# Side-chain replacements in a minibinder against a four helix bundle protein

The target was a four helix bundle protein from Bacteria candidate phyla, possibly a single domain of it.

Target sequence: MYKFEKLNVWQESMLLSKLCYGISKELPTFERNGLSDQIRRAVTSILLNIAEGSGSESDKEFLRFLYISKKSLYEVVALLKFIEYEYKIGIEKTLNQTDTVGKLLNGLIRKLKAES

Starting minibinder: MSKIEKILKELKKLHDEQEPINTKIKDELYAEFEAKGLDLSDEKINIKFYKLFFKKTAKVNKKSNKKRDKLFEELLAQ

Computed backbone of the complex, before any changes:
């Protein structure tokens, strides 16, 4: 098992990605094909940057990747709210998962800042 | 290199290749809307802008988006 696979934030970001893919499949393809691709791109960015950052040579470099993941998480939240508004698709479970990932991201960021 | 690491590396490569393309499309749309006097602070104009952005990026990234989705399914299967 690799270093990033042991991180709770990475595991929860994998679950978040699965949930967002599920929502994106509920979207009507004739109107929102691009929206499905946007949420899939944004949510996979979170797990990718956590994994790459965990292999970093320094905590400072790891922090840079975690902030990129945090920016992508905000984009996912915005896209989910857009989806709910436009298509009345239930997003409550997935929003709760964004909250979980956000808390874990913030906790890890705070820990790395305190240890530097 | 493990199967998971290879999948993540390919996914990252696709993501990094898309970023400048998406940025260029967004910048071109900003310039187009500005030239037409379309104010993005107006809610209807803002929605129209993002709908066009989503459509344009989906067309340009069609192959890489399909590859991303296949790789993500492989990642979940690990």
């Amino acid at each position: 098992m690799y270093k990033f696979e042991k991180l709770n934030v990475w595991q929860e970001s994998m679950l978040l990605s699965k949930l967002c893919y599920g929502i994106s499949k509920e979207l009507p393809t004739f109107e929102r094909n691009g929206l499905s691709d946007q949420i899939r791109r944004a949510v996979t960015s979170i797990l990718l940057n956590i994994a790459e950052g965990s292999g970093s040579e320094s905590d400072k470099e790891f922090l840079r990747f975690l902030y990129i993941s945090k920016k992508s998480l905000y984009e996912v939240v915005a896209l989910l709210k857009f989806i709910e508004y436009e298509y009345k698709i239930g997003i409550e479970k997935t929003l709760n998962q964004t909250d979980t990932v956000g808390k874990l991201l913030n906790g890890l960021i705070r820990k790395l800042k305190a240890e530097s | 290199m493990s199967k998971i690491e290879k999948i993540l590396k390919e996914l990252k490569k696709l993501h990094d290749e898309q970023e400048p393309i998406n940025t260029k499309i967004k910048d071109e749309l900003y310039a187009e809307f500005e030239a037409k006097g379309l104010d993005l602070s107006d809610e209807k104009i803002n929605i129209k802008f993002y709908k066009l952005f989503f459509k344009k990026t989906a067309k340009v990234n069609k192959k890489s988006n399909k590859k991303r989705d296949k790789l993500f399914e492989e990642l979940l299967a690990q």

All structures and binding outcomes here were computed, and none was measured.

## Step 1: glutamate 43 to glutamine

Relative to the starting design, replacing glutamate 43 with glutamine strengthened the predicted association with the target. In the binder's second helix, Glu43 had only grazed target Tyr85, whereas Gln43 rested against it. A neutral amide is probably easier to settle beside an aromatic ring than a carboxylate. Binder Phe53 also gained contact with target Gln38. This design became the incumbent, the best so far and the base for further replacements.

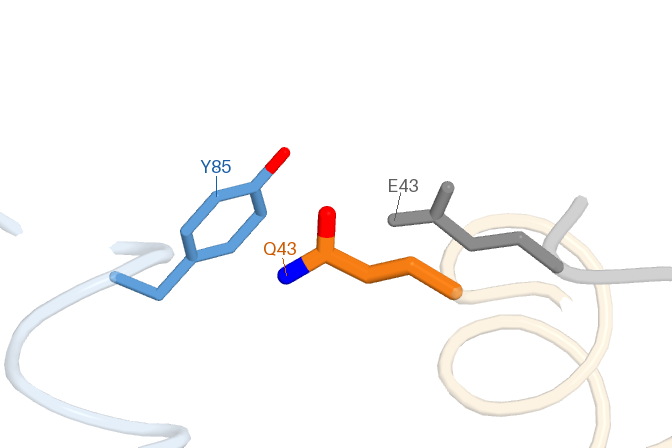
Glutamate 43 to glutamine beside target Tyr85, with the old side chain gray, the new one orange and target residues blue. Throughout, dashed lines are the polar contacts of just the one model drawn; the description keeps to bonds found in a majority of the models.

## Step 2: isoleucine 4 to leucine, phenylalanine 54 to isoleucine

Taken together, these replacements appeared to disfavor predicted binding, and neither was kept. In the first helix, Leu4 retained contact with target Phe4 and added target Glu5. In the second, Phe54 had spanned target Gly34, Leu35, Gln38, Leu79 and Phe82, but Ile54 reached only Gly34 and Leu35. That shrunken footprint was a plausible cause, though the pairing left it unproven.

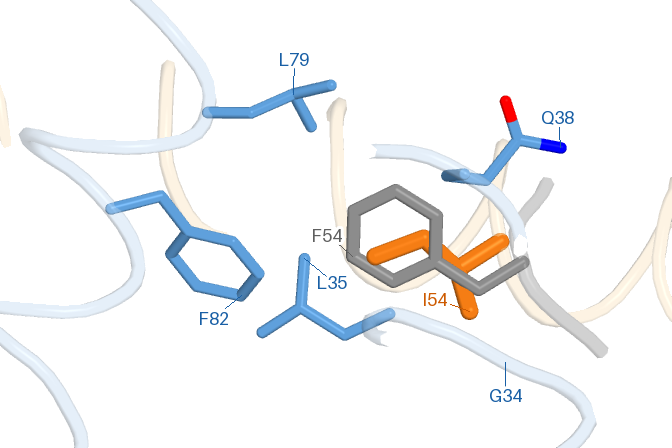
Phenylalanine 54 to isoleucine, with target Gly34, Leu35, Gln38, Leu79 and Phe82.

## Step 3: glutamine 18 to arginine

With glutamine 18 changed to arginine, the complex was predicted to form far less readily. Gln18, in the first helix, had brushed target Arg41. Arg18 made a salt bridge with target Asp37 but pressed its positive charge against Arg41, and binder contacts with target Trp10 and Phe82 disappeared. Repulsion may have outweighed the new bridge. The incumbent stayed.

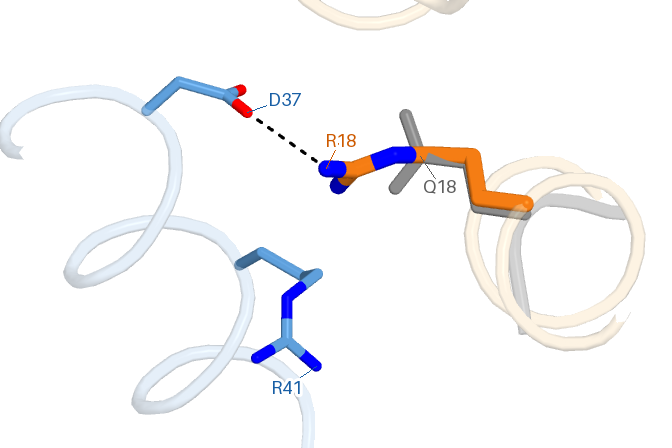
Glutamine 18 to arginine, with target Asp37 and Arg41.

## Step 4: glutamate 19 to glutamine, phenylalanine 72 to isoleucine

Relative to the incumbent, this pair greatly weakened the predicted association and was dropped. Binder Glu19 had formed a salt bridge with target Arg41, and binder Phe72 had lain against target Ser17, Tyr21 and Thr44. The variant could not be placed reliably on the target, so the lost charge, the lost ring or both could have been responsible.

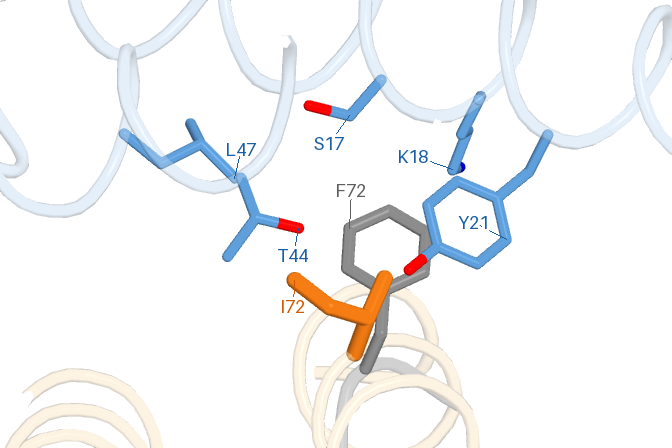
Phenylalanine 72 to isoleucine, with target Ser17, Lys18, Tyr21, Thr44 and Leu47.

## Step 5: leucine 11 to lysine

Taken on its own, leucine 11 to lysine appeared to disfavor predicted binding strongly, and it was discarded. Binder Leu11 had made a hydrophobic contact with target Leu48, while the lysine variant had no dependable binding arrangement. This spot probably suited a nonpolar side chain, since burying a charge means stripping away its water.

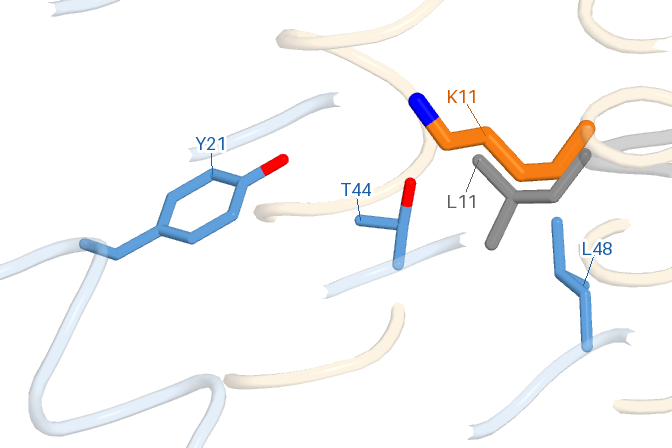
Leucine 11 to lysine, with target Tyr21, Thr44 and Leu48.

## Step 6: isoleucine 4 to lysine, glutamate 73 to arginine

With both replacements, the complex was expected to form far less readily, so the incumbent remained. Binder position 4 traded nonpolar contact with target Phe4 for a salt bridge with target Glu5. Position 73 gave up its salt bridge with target Lys25 and leaned on target Tyr21. Hydrogen bonds from binder His15 to target Ser45 and binder Arg68 to target Tyr21 also vanished. The new bridge apparently did not cover these losses.

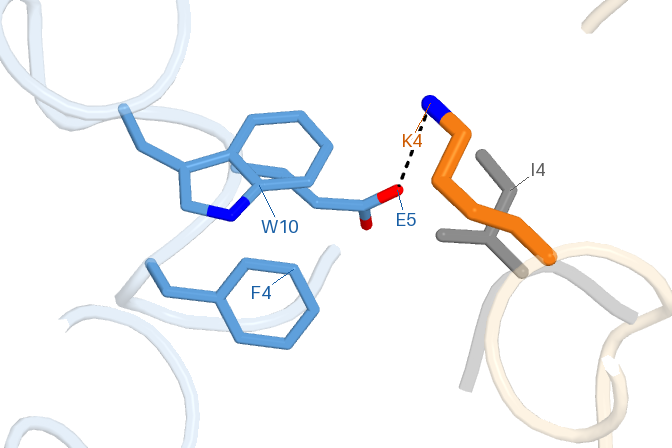
Isoleucine 4 to lysine, with target Phe4, Glu5 and Trp10.

## Step 7: tyrosine 50 to methionine

Relative to the incumbent, tyrosine 50 to methionine left the predicted association essentially unaltered. Tyr50, in the second helix, had scarcely met target Phe82, whereas flexible, nonpolar Met50 fitted against its ring. The closer contact brought no clear benefit, and the replacement was not adopted at this step.

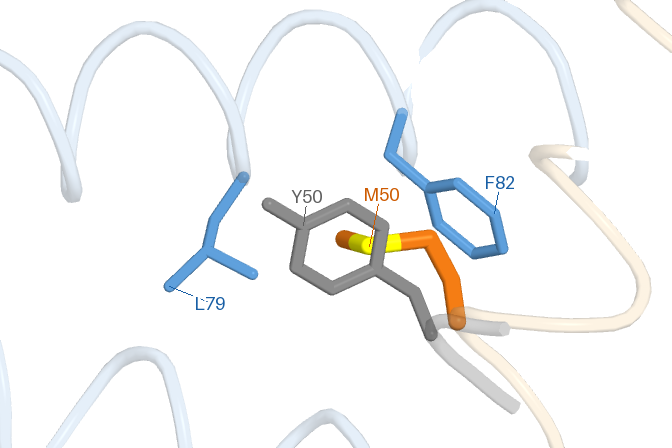
Tyrosine 50 to methionine, with target Leu79 and Phe82.

## Step 8: phenylalanine 72 to tyrosine

By itself, phenylalanine 72 to tyrosine appeared to disfavor predicted binding strongly, and the phenylalanine stayed. Its ring had sat against target Ser17, Tyr21 and Thr44, but the variant's placement was uncertain. Tyrosine adds only a hydroxyl, suggesting that extra polarity or length was costly here.

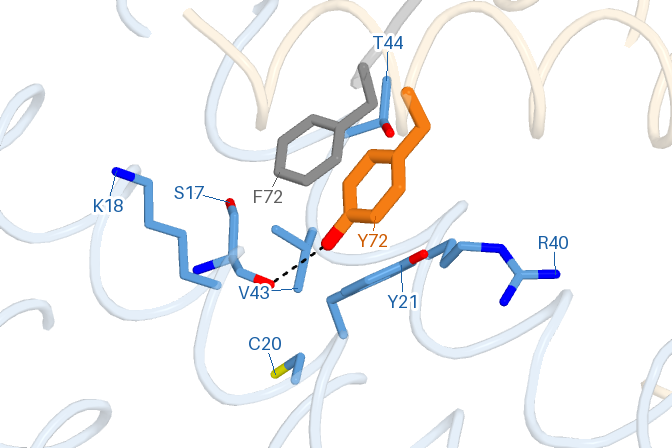
Phenylalanine 72 to tyrosine, with target Ser17, Lys18, Cys20, Tyr21, Arg40, Val43 and Thr44.

## Step 9: tyrosine 50 to methionine, valine 60 to alanine

With these replacements, the complex was predicted to form more readily, and both entered the incumbent. Binder Met50 again lay against target Phe82. Position 60, also in the second helix, had no persistent target contact as either valine or alanine. Since Met50 alone had been neutral, Ala60 seemed to contribute, separately or in combination, but the contacts did not explain how.

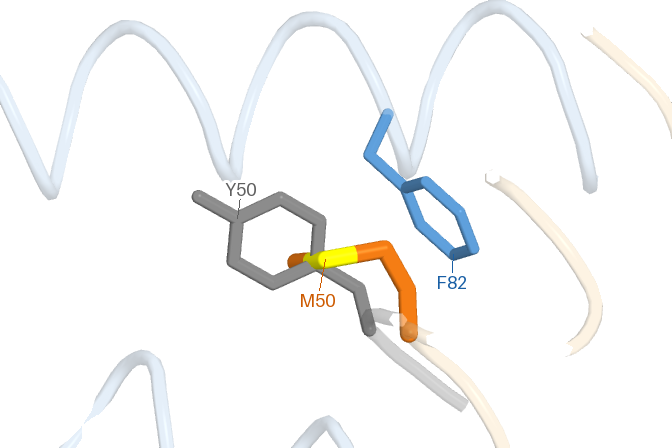
Tyrosine 50 to methionine, with target Phe82.

## Step 10: glutamine 18 to glutamate, lysine 51 to arginine

Relative to the incumbent, this pair greatly weakened the predicted association and was set aside. Binder Glu18 gained a salt bridge with target Arg41. Binder Arg51 kept the lysine's bridge to target Glu86, added another to target Glu31 and touched target Phe82. However, binder Phe53 lost target Gln38, and binder Phe54 lost target Gly34. The added charge pairs may have come at the expense of close packing.

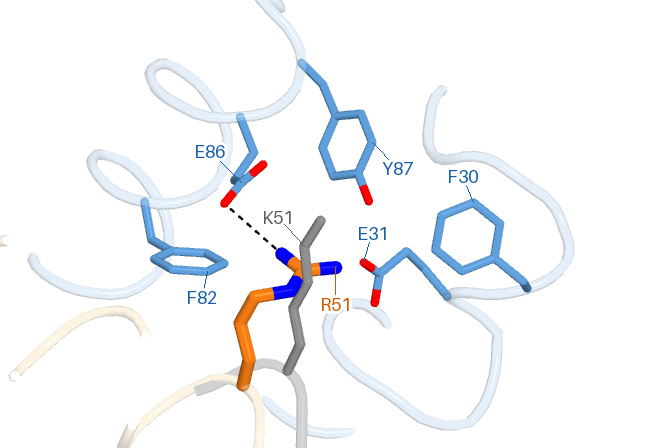
Lysine 51 to arginine, with target Phe30, Glu31, Phe82, Glu86 and Tyr87.

## Step 11: isoleucine 4 to leucine, phenylalanine 54 to isoleucine

Applied to the updated incumbent, the pair from step 2 appeared to disfavor predicted binding strongly and was not retained. Binder Leu4 again touched target Phe4 and Glu5. Binder Ile54 held target Gly34, Leu35 and Phe82 but lost Gln38 and Leu79, once more covering less than the ring had.

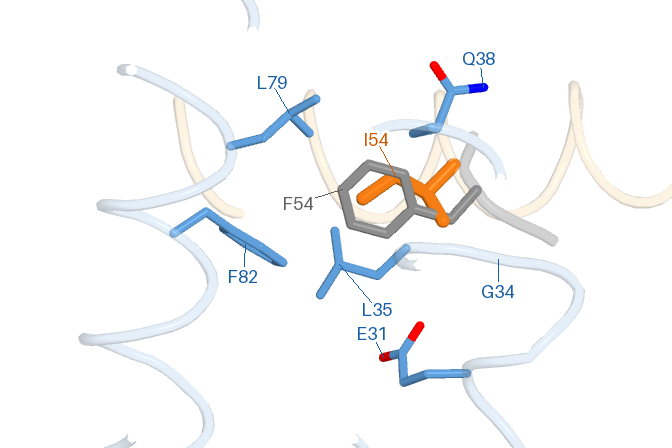
Phenylalanine 54 to isoleucine, with target Glu31, Gly34, Leu35, Gln38, Leu79 and Phe82.

## Step 12: glutamine 18 to arginine

With glutamine 18 to arginine in the updated incumbent, the complex was again predicted to form far less readily. The light contact between binder Gln18 and target Arg41 gave way to a complex too uncertain to interpret. The outcome was consistent with the repulsion inferred in step 3, and glutamine stayed.

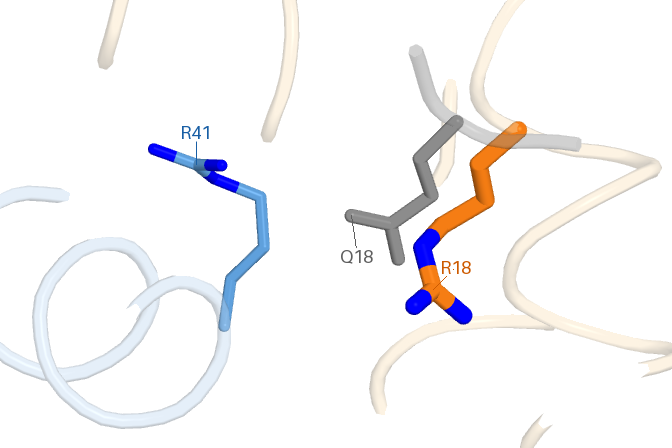
Glutamine 18 to arginine, with target Arg41.

## Step 13: glutamate 5 to leucine, phenylalanine 54 to isoleucine

Relative to the incumbent, these replacements greatly weakened the predicted association, and both were dropped. Binder Glu5 had hydrogen-bonded to Tyr2 in a target loop, which Leu5 could only rest against. Binder Ile54 kept target Gly34, Leu35 and Gln38 but missed Leu79 and Phe82. Either loss could have mattered.

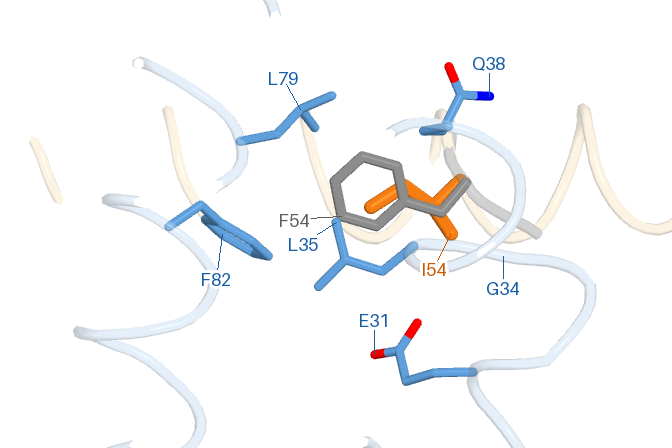
Phenylalanine 54 to isoleucine, with target Glu31, Gly34, Leu35, Gln38, Leu79 and Phe82.

## Step 14: phenylalanine 54 to isoleucine

Taken on its own, phenylalanine 54 to isoleucine appeared to disfavor predicted binding strongly, leaving the incumbent in place. Binder Ile54 retained target Gly34, Leu35, Gln38 and Phe82 but not Leu79, which it had missed in every variant carrying it. Hydrophobicity alone seemed insufficient, probably because the short, branched side chain lacked the ring's reach.

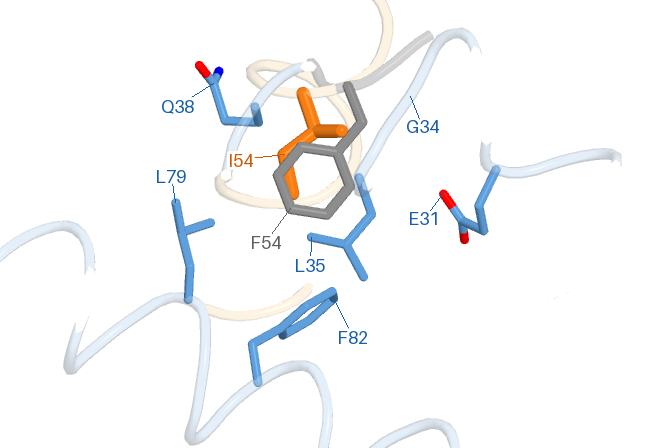
Phenylalanine 54 to isoleucine, with target Glu31, Gly34, Leu35, Gln38, Leu79 and Phe82.

## Step 15: arginine 68 to methionine, aspartate 69 to alanine

With both replacements in the second helix, the complex was predicted to form more readily, and this design became the incumbent. Binder Arg68 had paired with target Asp37 while lying near positive target Arg40. Binder Asp69 had paired with Arg40 while lying near negative Asp37. Both had hydrogen-bonded to target Tyr21.

Met68 only skimmed target Arg40, Arg41 and Thr44, and Ala69 nestled against Arg40. Elsewhere, binder His15 gained a backbone hydrogen bond with target Arg41, and binder Leu11 shifted from target Leu48 to Thr44. Removing like-charge encounters may have been worth more than the lost polar bonds, although neither replacement was tested alone.

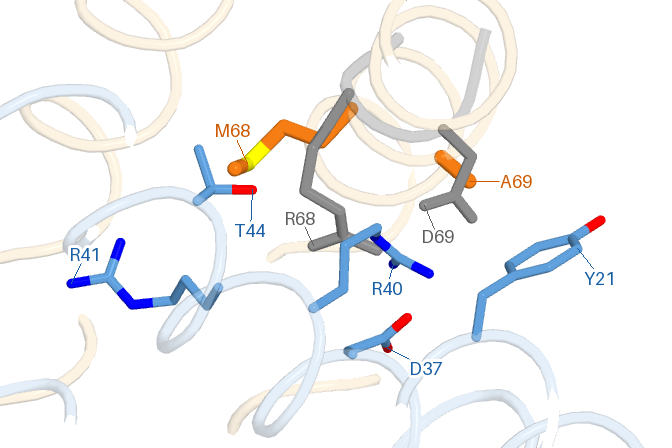
Arginine 68 to methionine and aspartate 69 to alanine, with target Tyr21, Asp37, Arg40, Arg41 and Thr44.

## Step 16: isoleucine 4 to tyrosine, phenylalanine 72 to tyrosine

Relative to the incumbent, this pair weakened the predicted association and was not kept. Binder Tyr4 left target Phe4 for target Glu5 and Trp10. Binder Tyr72 preserved the ring's contacts with target Ser17, Tyr21, Arg40 and Val43, added Thr44 and hydrogen-bonded to the Ser17 backbone. Meanwhile, binder Gln43 lost target Tyr85. The hydroxyl could thus be accommodated, perhaps at a cost elsewhere, but the two replacements' effects could not be separated.

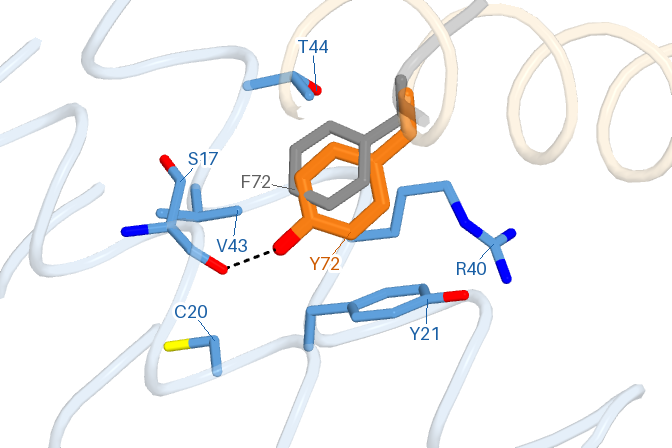
Phenylalanine 72 to tyrosine, with target Ser17, Cys20, Tyr21, Arg40, Val43 and Thr44.

## Step 17: leucine 11 to histidine, threonine 57 to valine

Taken together, these replacements appeared to disfavor predicted binding strongly, and the incumbent stood. Binder His11 touched target Thr44 as leucine had, but with a more polar side chain. Binder Val57 lacked the hydroxyl through which threonine had hydrogen-bonded to target Gln38, and hardly reached that residue. Both changes plausibly mismatched the local polarity.

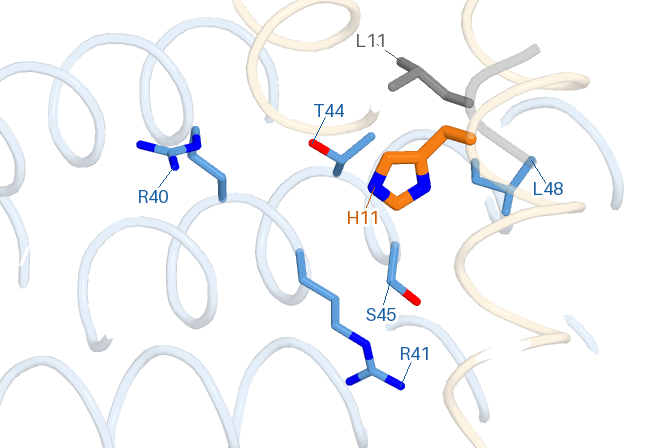
Leucine 11 to histidine, with target Arg40, Arg41, Thr44, Ser45 and Leu48.

## Step 18: lysine 12 to tryptophan, phenylalanine 53 to asparagine

With these replacements, the complex was expected to form less readily, so neither was carried forward. Binder Lys12 had combined contact with target Leu48 and a salt bridge to target Glu52. Trp12 covered target Leu48, Asn49 and Glu52 but could not form the bridge. Binder Asn53 lost the phenylalanine's contact with target Gln38. The broader contact at position 12 apparently did not compensate.

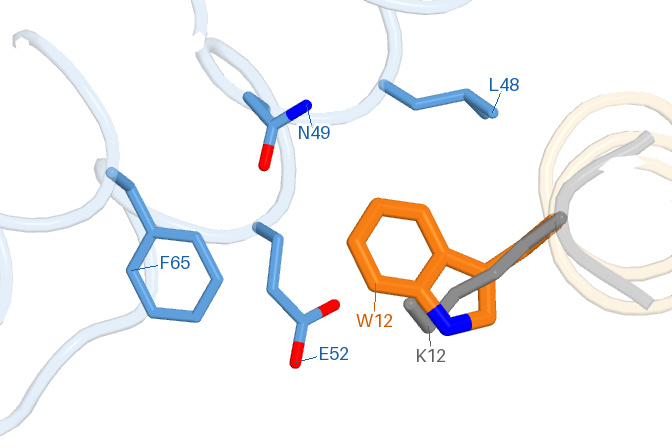
Lysine 12 to tryptophan, with target Leu48, Asn49, Glu52 and Phe65.

## The resulting design

The best design came from step 15 and carried Gln43, Met50, Ala60, Met68 and Ala69. It was predicted to bind far better than the starting design, with a confidently modelled interface.

Final minibinder: MSKIEKILKELKKLHDEQEPINTKIKDELYAEFEAKGLDLSDQKINIKFMKLFFKKTAKANKKSNKKMAKLFEELLAQ

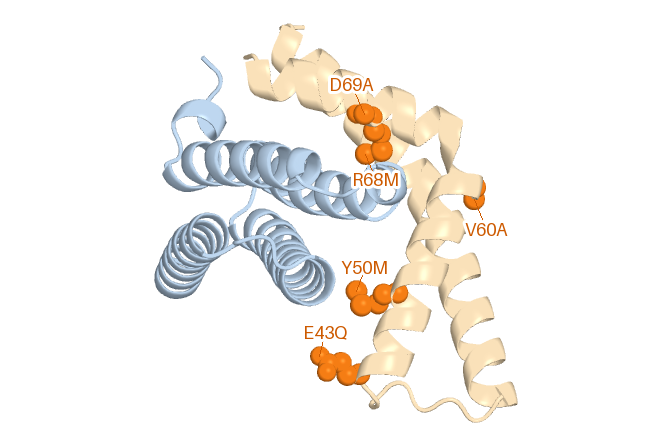
The whole final complex, with the target pale blue, the binder pale orange and side chains differing from the start as orange spheres.

## What the predictions favored

The clearest preferences were for binder Phe54 across target Gly34, Leu35, Gln38, Leu79 and Phe82, binder Phe72 against target Ser17 and Tyr21, and nonpolar binder Leu11 near target Thr44 and Leu48. Neutral side chains were favored at position 43 beside target Tyr85 and, as a pair, at 68 and 69 near target Asp37 and Arg40. Met50 against target Phe82 helped only alongside Ala60.

Evidence from paired replacements more tentatively supported keeping binder Ile4 on target Phe4, binder Lys12 and Glu19 opposite target Glu52 and Arg41, and binder Phe53 and Thr57 at target Gln38.

The predictions argued against isoleucine at binder position 54, tyrosine at 72, lysine at 11 and arginine at 18 beside target Arg41. Extra salt bridges were no guarantee of improvement, and the models generally favored close packing without like charges nearby.